# Editing a minibinder against a DUF2185 domain

A strand phenylalanine, set among many acidic residues, marks the binding site on this DUF2185 domain-containing protein from Sphingosinicellaceae. All structures and binding effects reported here were computed, not measured in a laboratory.

Target: MTVDVGDFCLVDQCILTDGVKVGFLYREPPEPGEPHGDSGWSIRGEAGDATDAEIDARAIAYVPLAAVLAVDDSWRHLVDSSPGSAFARSPRTWKFEAVDPDAE

Starting 89-residue binder: MSREELLRRFEEAERRGWRIEGVRVRSERSVEVVLRSPRGNEYILRFRRLPNPKNRRARWHLVRTEKGEPPSPEIARAAVEKALKRLNQ

Every edit was made in the binder. Each round was compared with the reference, the best design up to that point, which changed only where stated.

## Round 1: R29->E + L50->I + R56->E + R59->N

R29 and R59 formed salt bridges with target E28 and D56, respectively. L50 lay against target I60, and R56 against target F24, V99 and E104. The combination was predicted to be very harmful to binding. No reliable complex emerged, plausibly because three positive charges were removed and two negative ones added opposite an acidic surface.

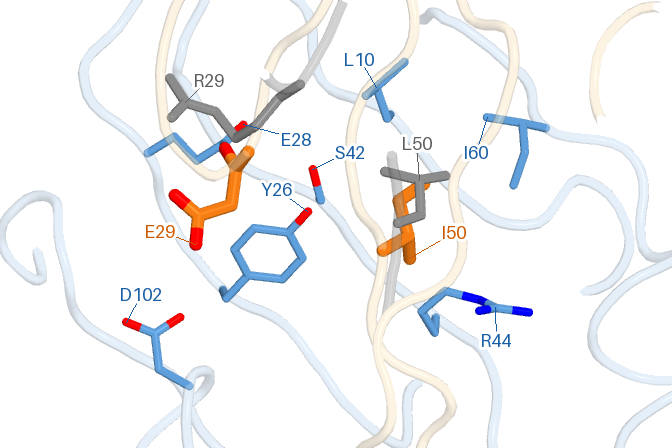
L50->I and R29->E near target L10, E28 and I60, with old side chains gray, new ones orange and target residues blue. Each close-up shows one of several predicted models, with close polar atoms joined by dashes; the description keeps to bonds found in a majority of the models.

## Round 2: R29->F + R48->H + R49->W

R29 and R48 both paired with target E28, R48 also reached target D38 and L10, and R49 grazed target Y26. The takeaway was that predicted binding deteriorated sharply. The binder could not be placed with confidence, perhaps because aromatic rings could not replace the salt bridges.

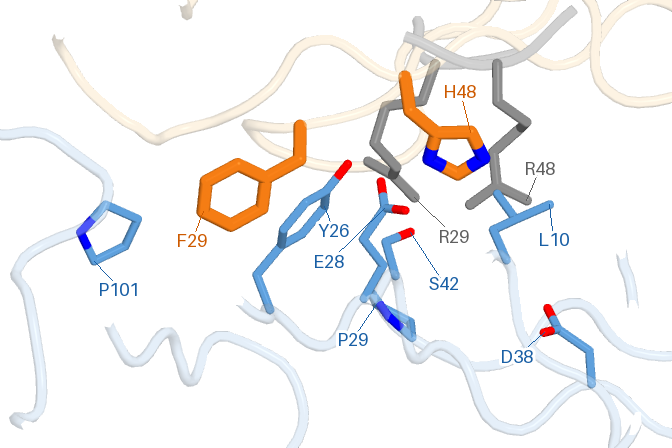
R48->H and R29->F near target L10, E28 and D38.

## Round 3: S30->P + L50->N + V63->F

S30 brushed target E31, L50 and V63 rested on target I60, and V63 also met target L10. Modelling suggested that these edits severely hindered recognition. No dependable pose was found. Proline may have distorted its strand, or the polar and bulky replacements may have fitted the hydrophobic patch poorly.

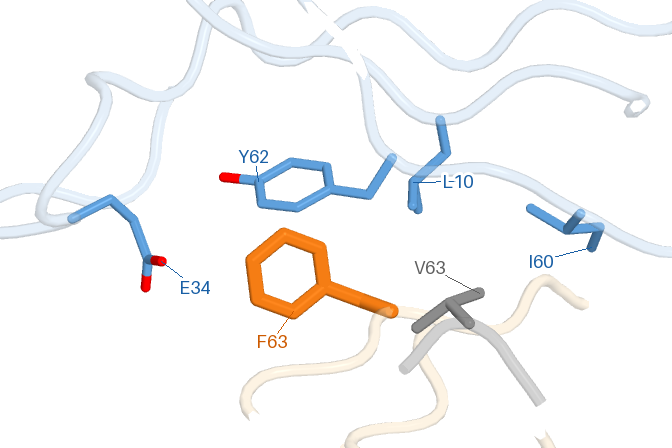
V63->F near target L10, I60 and Y62.

## Round 4: R26->Y + R48->M + R56->N

R26 lightly touched target E31 and P32, R48 paired with target E28 and D38, and R56 lay on target F24. When the edits entered the reference, predicted binding declined steeply. The pose was uncertain, and lost charge was again a possible cause.

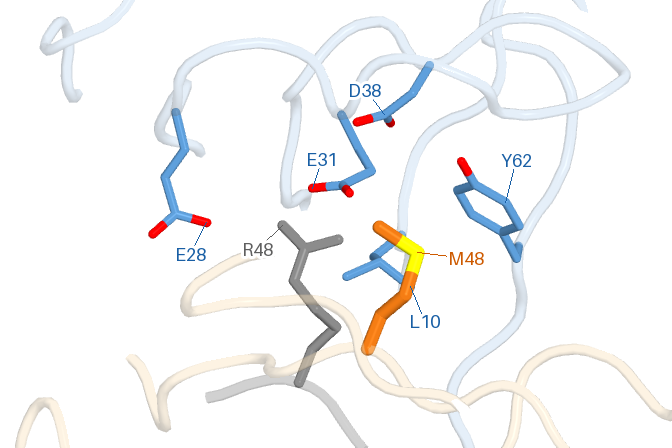
R48->M near target L10, E28 and D38.

## Round 5: N52->S + R56->Y + H61->R + R64->V

N52 hydrogen-bonded to target D56, R56 contacted target F24, H61 rested on target D56 and I60, and R64 paired with target E34. This set greatly weakened the modelled interaction. With no reliable pose and four contacts altered together, no single cause could be identified.

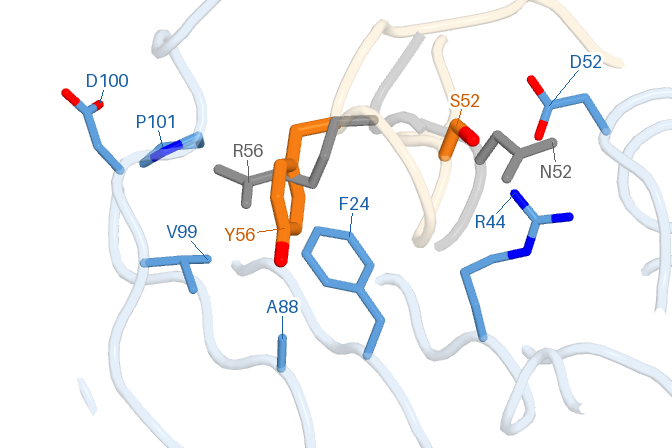
R56->Y and N52->S near target F24, D52 and V99.

## Round 6: R48->G + N55->H + R56->N + R77->K

R48 paired with target E28 and D38, N55 hydrogen-bonded to target D52, R56 bonded to the target D100 backbone, and R77 skimmed target D56. For this variant, predicted association was strongly disfavored relative to the reference. No credible complex formed, possibly because glycine both removed salt bridges and loosened a strand.

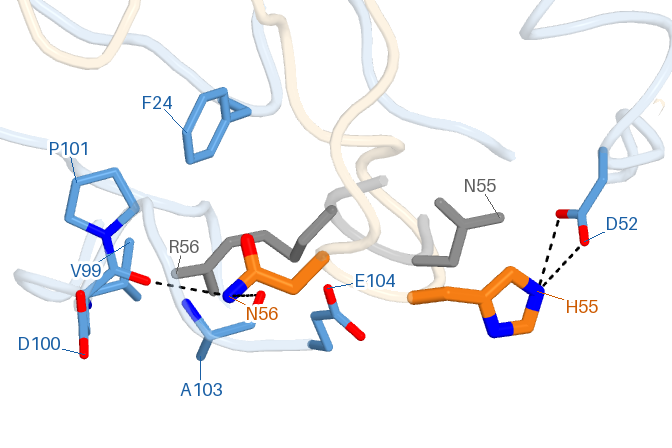
R56->N and N55->H near target F24, D52 and D100.

## Round 7: P51->K

P51, on the third strand, sat against target F24 and Y26 and made a backbone hydrogen bond to target R44. The edit was predicted to benefit binding and was carried forward.

K51 kept the R44 bond, added a backbone bond to target Y26, contacted target Y26 and P101, and formed salt bridges with target E28 and D102. Unlike proline, lysine has a backbone NH to donate, so better strand pairing and complementary charge probably both contributed.

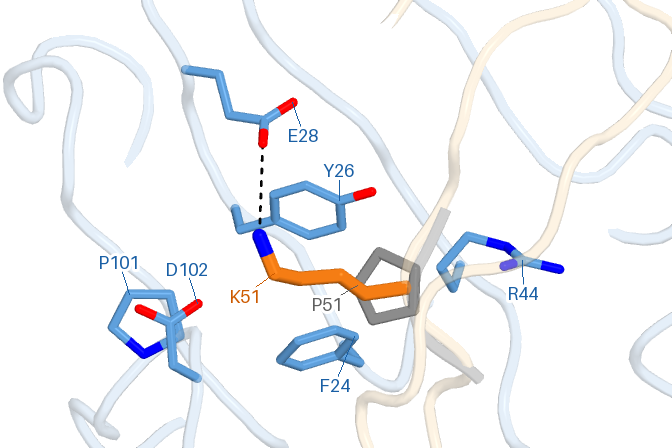
P51->K near target Y26, E28, R44 and D102.

## Round 8: R57->E

R57 made only glancing contact with target E104. Computed binding held steady after this charge reversal. E57 had no persistent target contact, suggesting that the position was peripheral.

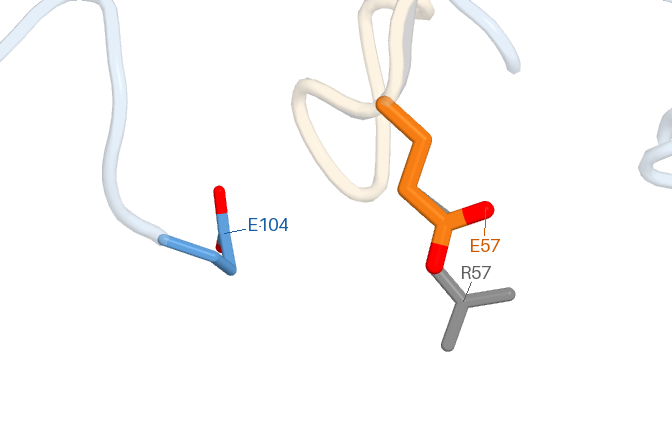
R57->E near target E104.

## Round 9: S30->N

In the reference, S30 rested on target E31. Modelling suggested that the edit did not affect recognition. N30 hydrogen-bonded to target E31 and E34, but these bonds may merely have replaced bonds to water.

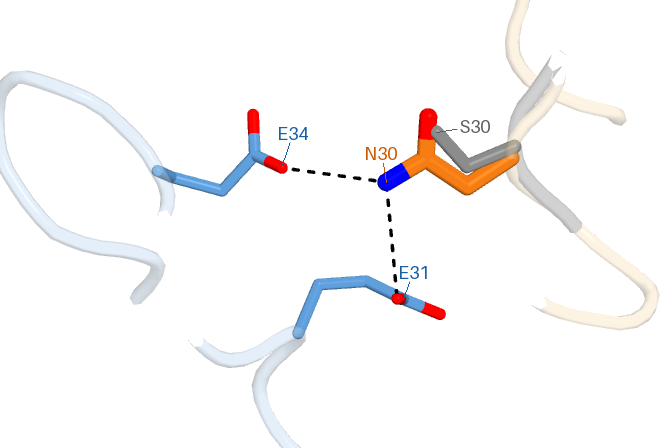
S30->N near target E31 and E34.

## Round 10: S30->E + R48->K + R49->A + P73->K

S30 and R48 contacted target E31, and R48 also met target L10 and D38. R49 grazed target Y26, while P73 had no lasting contact. With these edits introduced, predicted binding fell sharply. No trustworthy pose remained. E30 may have been repelled by the target's acidic loop, and lysine may have been a poor substitute for arginine's broad charged group.

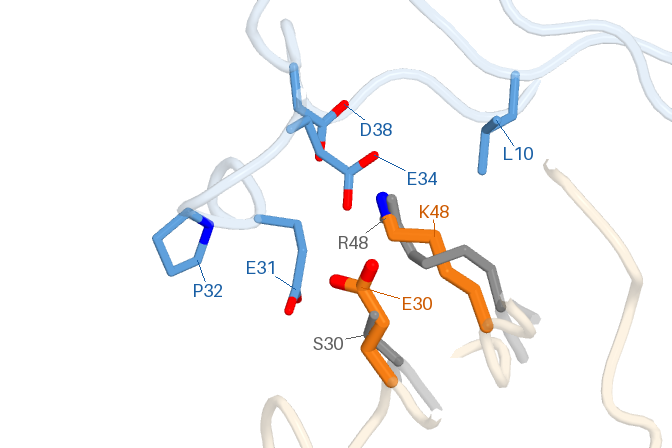
R48->K and S30->E, overlaid on the reference pose, near target E31, E34 and D38.

## Round 11: L62->K

L62, on the fourth strand, scarcely reached target I60. This single edit greatly weakened the predicted interaction. The pose became uncertain, which so marginal a contact did not explain. The leucine may have supported the binder's own fold.

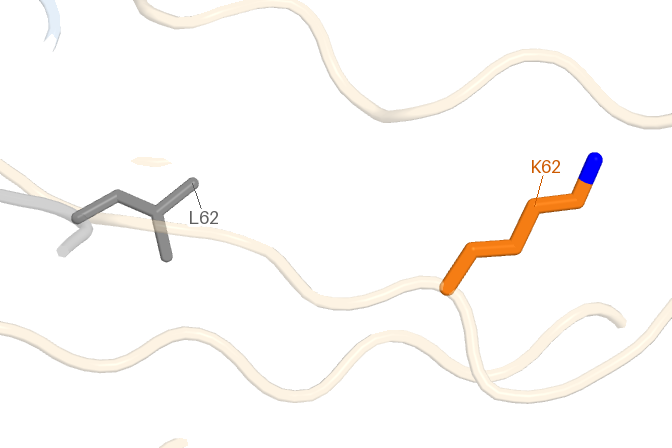
L62->K overlaid on the reference pose, with no target residue close enough to be drawn.

## Round 12: R77->N

R77, on the second helix, skimmed target D56. The variant's predicted association was on par with the reference. N77 had no steady contact, so the arginine apparently contributed little.

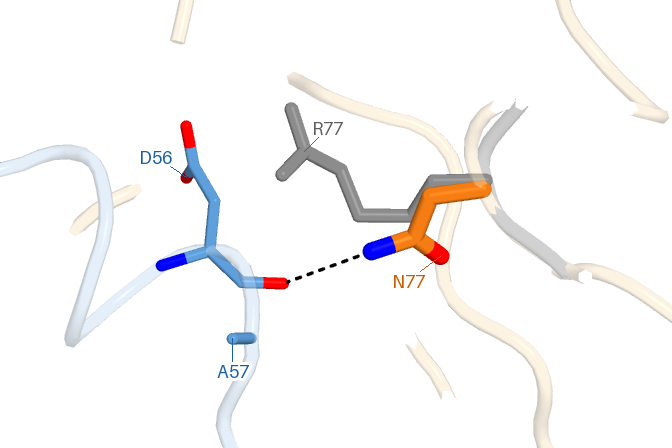
R77->N near target D56 and A57.

## Round 13: R49->M + K54->M + P73->M

K54 lay against target A47 and I55, bonded to the target A50 backbone and paired with target D52. R49 grazed target Y26, and P73 made no stable contact. For predicted binding, the edits were inconsequential. M54 lost the polar bonds but kept both nonpolar contacts, which may have sufficed. The other methionines touched the target only lightly.

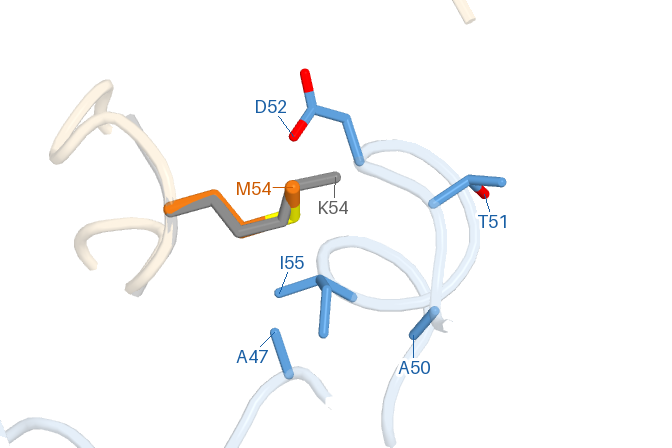
K54->M near target A47, D52 and I55.

## Round 14: L50->V + R59->S + H61->Q + P73->N

L50 contacted target L10 and I60, R59 paired with target D56, H61 rested on target D56 and I60, and P73 had no steady partner. Predicted binding improved, and this design became the reference.

V50 now lay against target R44, and S59 only brushed target D56. Q61 retained its contact with target I60 and bonded to the target D56 backbone, while N73 bonded to that of target A57. Binder N52 gained a bond to the target D52 backbone. These bonds along the target's helix may have outweighed the salt bridges lost at position 59 and between K51 and target E28, although no edit was isolated.

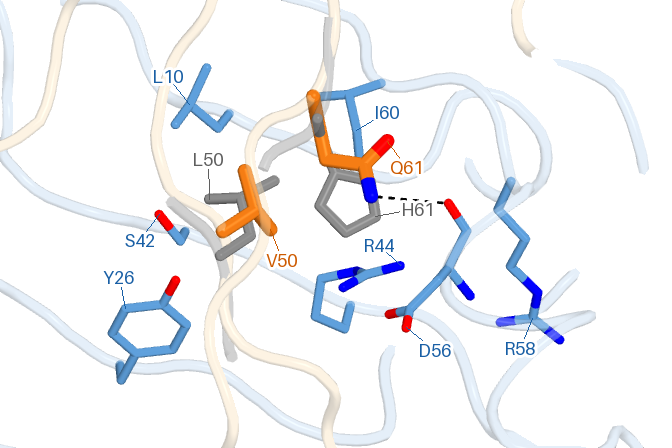
H61->Q and L50->V near target R44, D56 and I60.

## Round 15: S59->A

S59 had minimal contact with target D56. Modelling indicated that recognition was unaffected. A59 made no steady contact, so the hydroxyl appeared dispensable.

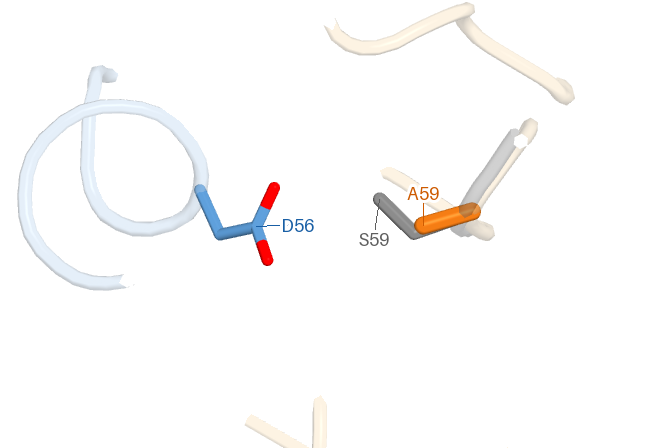
S59->A near target D56.

## Round 16: V25->I + E32->R + R64->Y

V25 and E32 had no steady target contacts, and R64 by now rested only on target Y62. When these edits were introduced, predicted binding improved, and all three were kept.

Y64 hydrogen-bonded to target E34 and lay against target E34, P35 and Y62, a surface suited to a ring with a polar tip. I25 and R32 stayed out of contact but could have helped through folding or overall charge, so the tyrosine could not be credited alone.

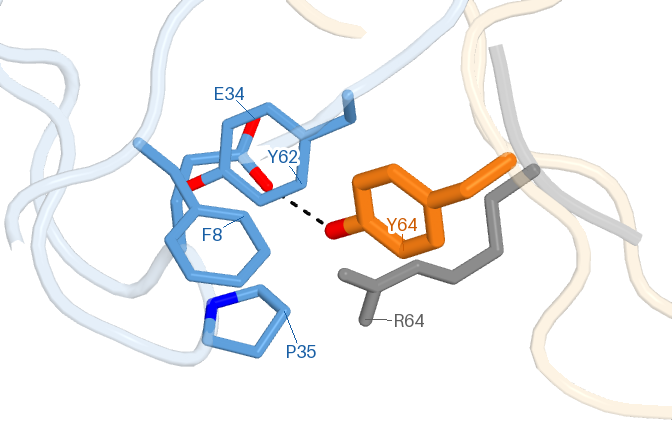
R64->Y near target E34, P35 and Y62.

## Round 17: K54->H

K54 contacted target A47 and I55 and bonded to the target A50 backbone. The edit left the modelled interaction essentially unchanged. H54 kept both nonpolar contacts and bonded to target D52 instead. As with methionine, covering A47 and I55 seemed sufficient.

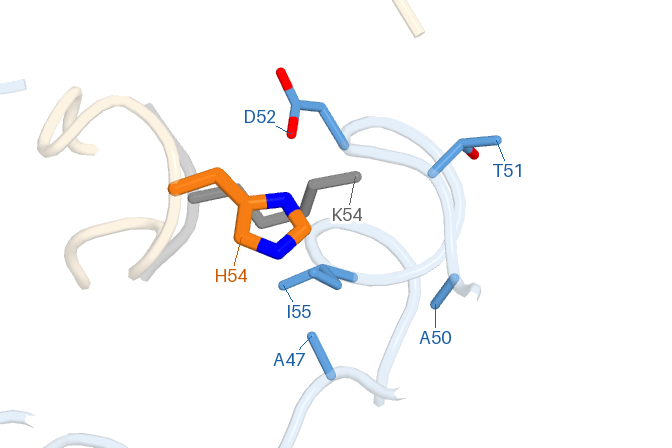
K54->H near target A47, D52 and I55.

## What the target wants from a binder

The round 16 design was the best overall, with a confidently modelled interface and far better predicted binding than the start.

Final binder: MSREELLRRFEEAERRGWRIEGVRIRSERSVRVVLRSPRGNEYILRFRRVKNPKNRRASWQLVYTEKGEPPSNEIARAAVEKALKRLNQ

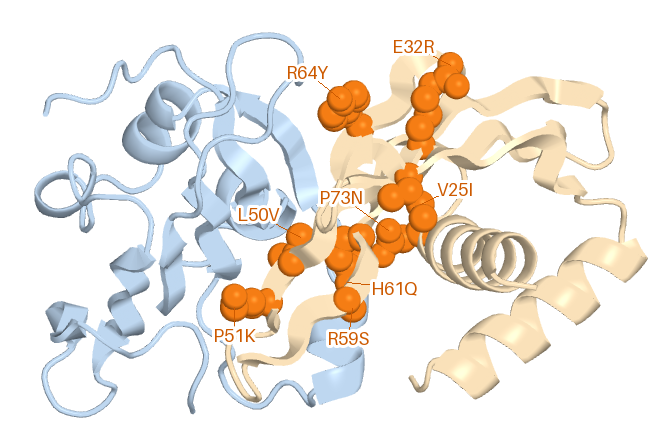
The final complex, with the target pale blue, the binder pale orange and side chains that differ from the start as orange spheres.

The predictions favored a binder strand that hydrogen-bonded to target Y26 and R44, with lysine at position 51 also reaching target D102. This was the only gain traced to a single edit. Binder R29, R46 and R48 met the acidic stretch of target E28, E31, E34 and D38, while P53 and R56 covered target F24. Binder V63 supplied a compact nonpolar contact with target L10 and I60.

The favored design also placed amide side chains at 52, 61 and 73 along the target's helix, and tyrosine at 64 against target P35 and Y62. Position 54 accepted varied side chains able to cover target A47 and I55, and positions 57, 59 and 77 tolerated substitution.

The predictions argued against lysine in place of binder L62. They also disfavored every variant that replaced binder R29, R48 or R56, although those arginines were only ever changed alongside other residues.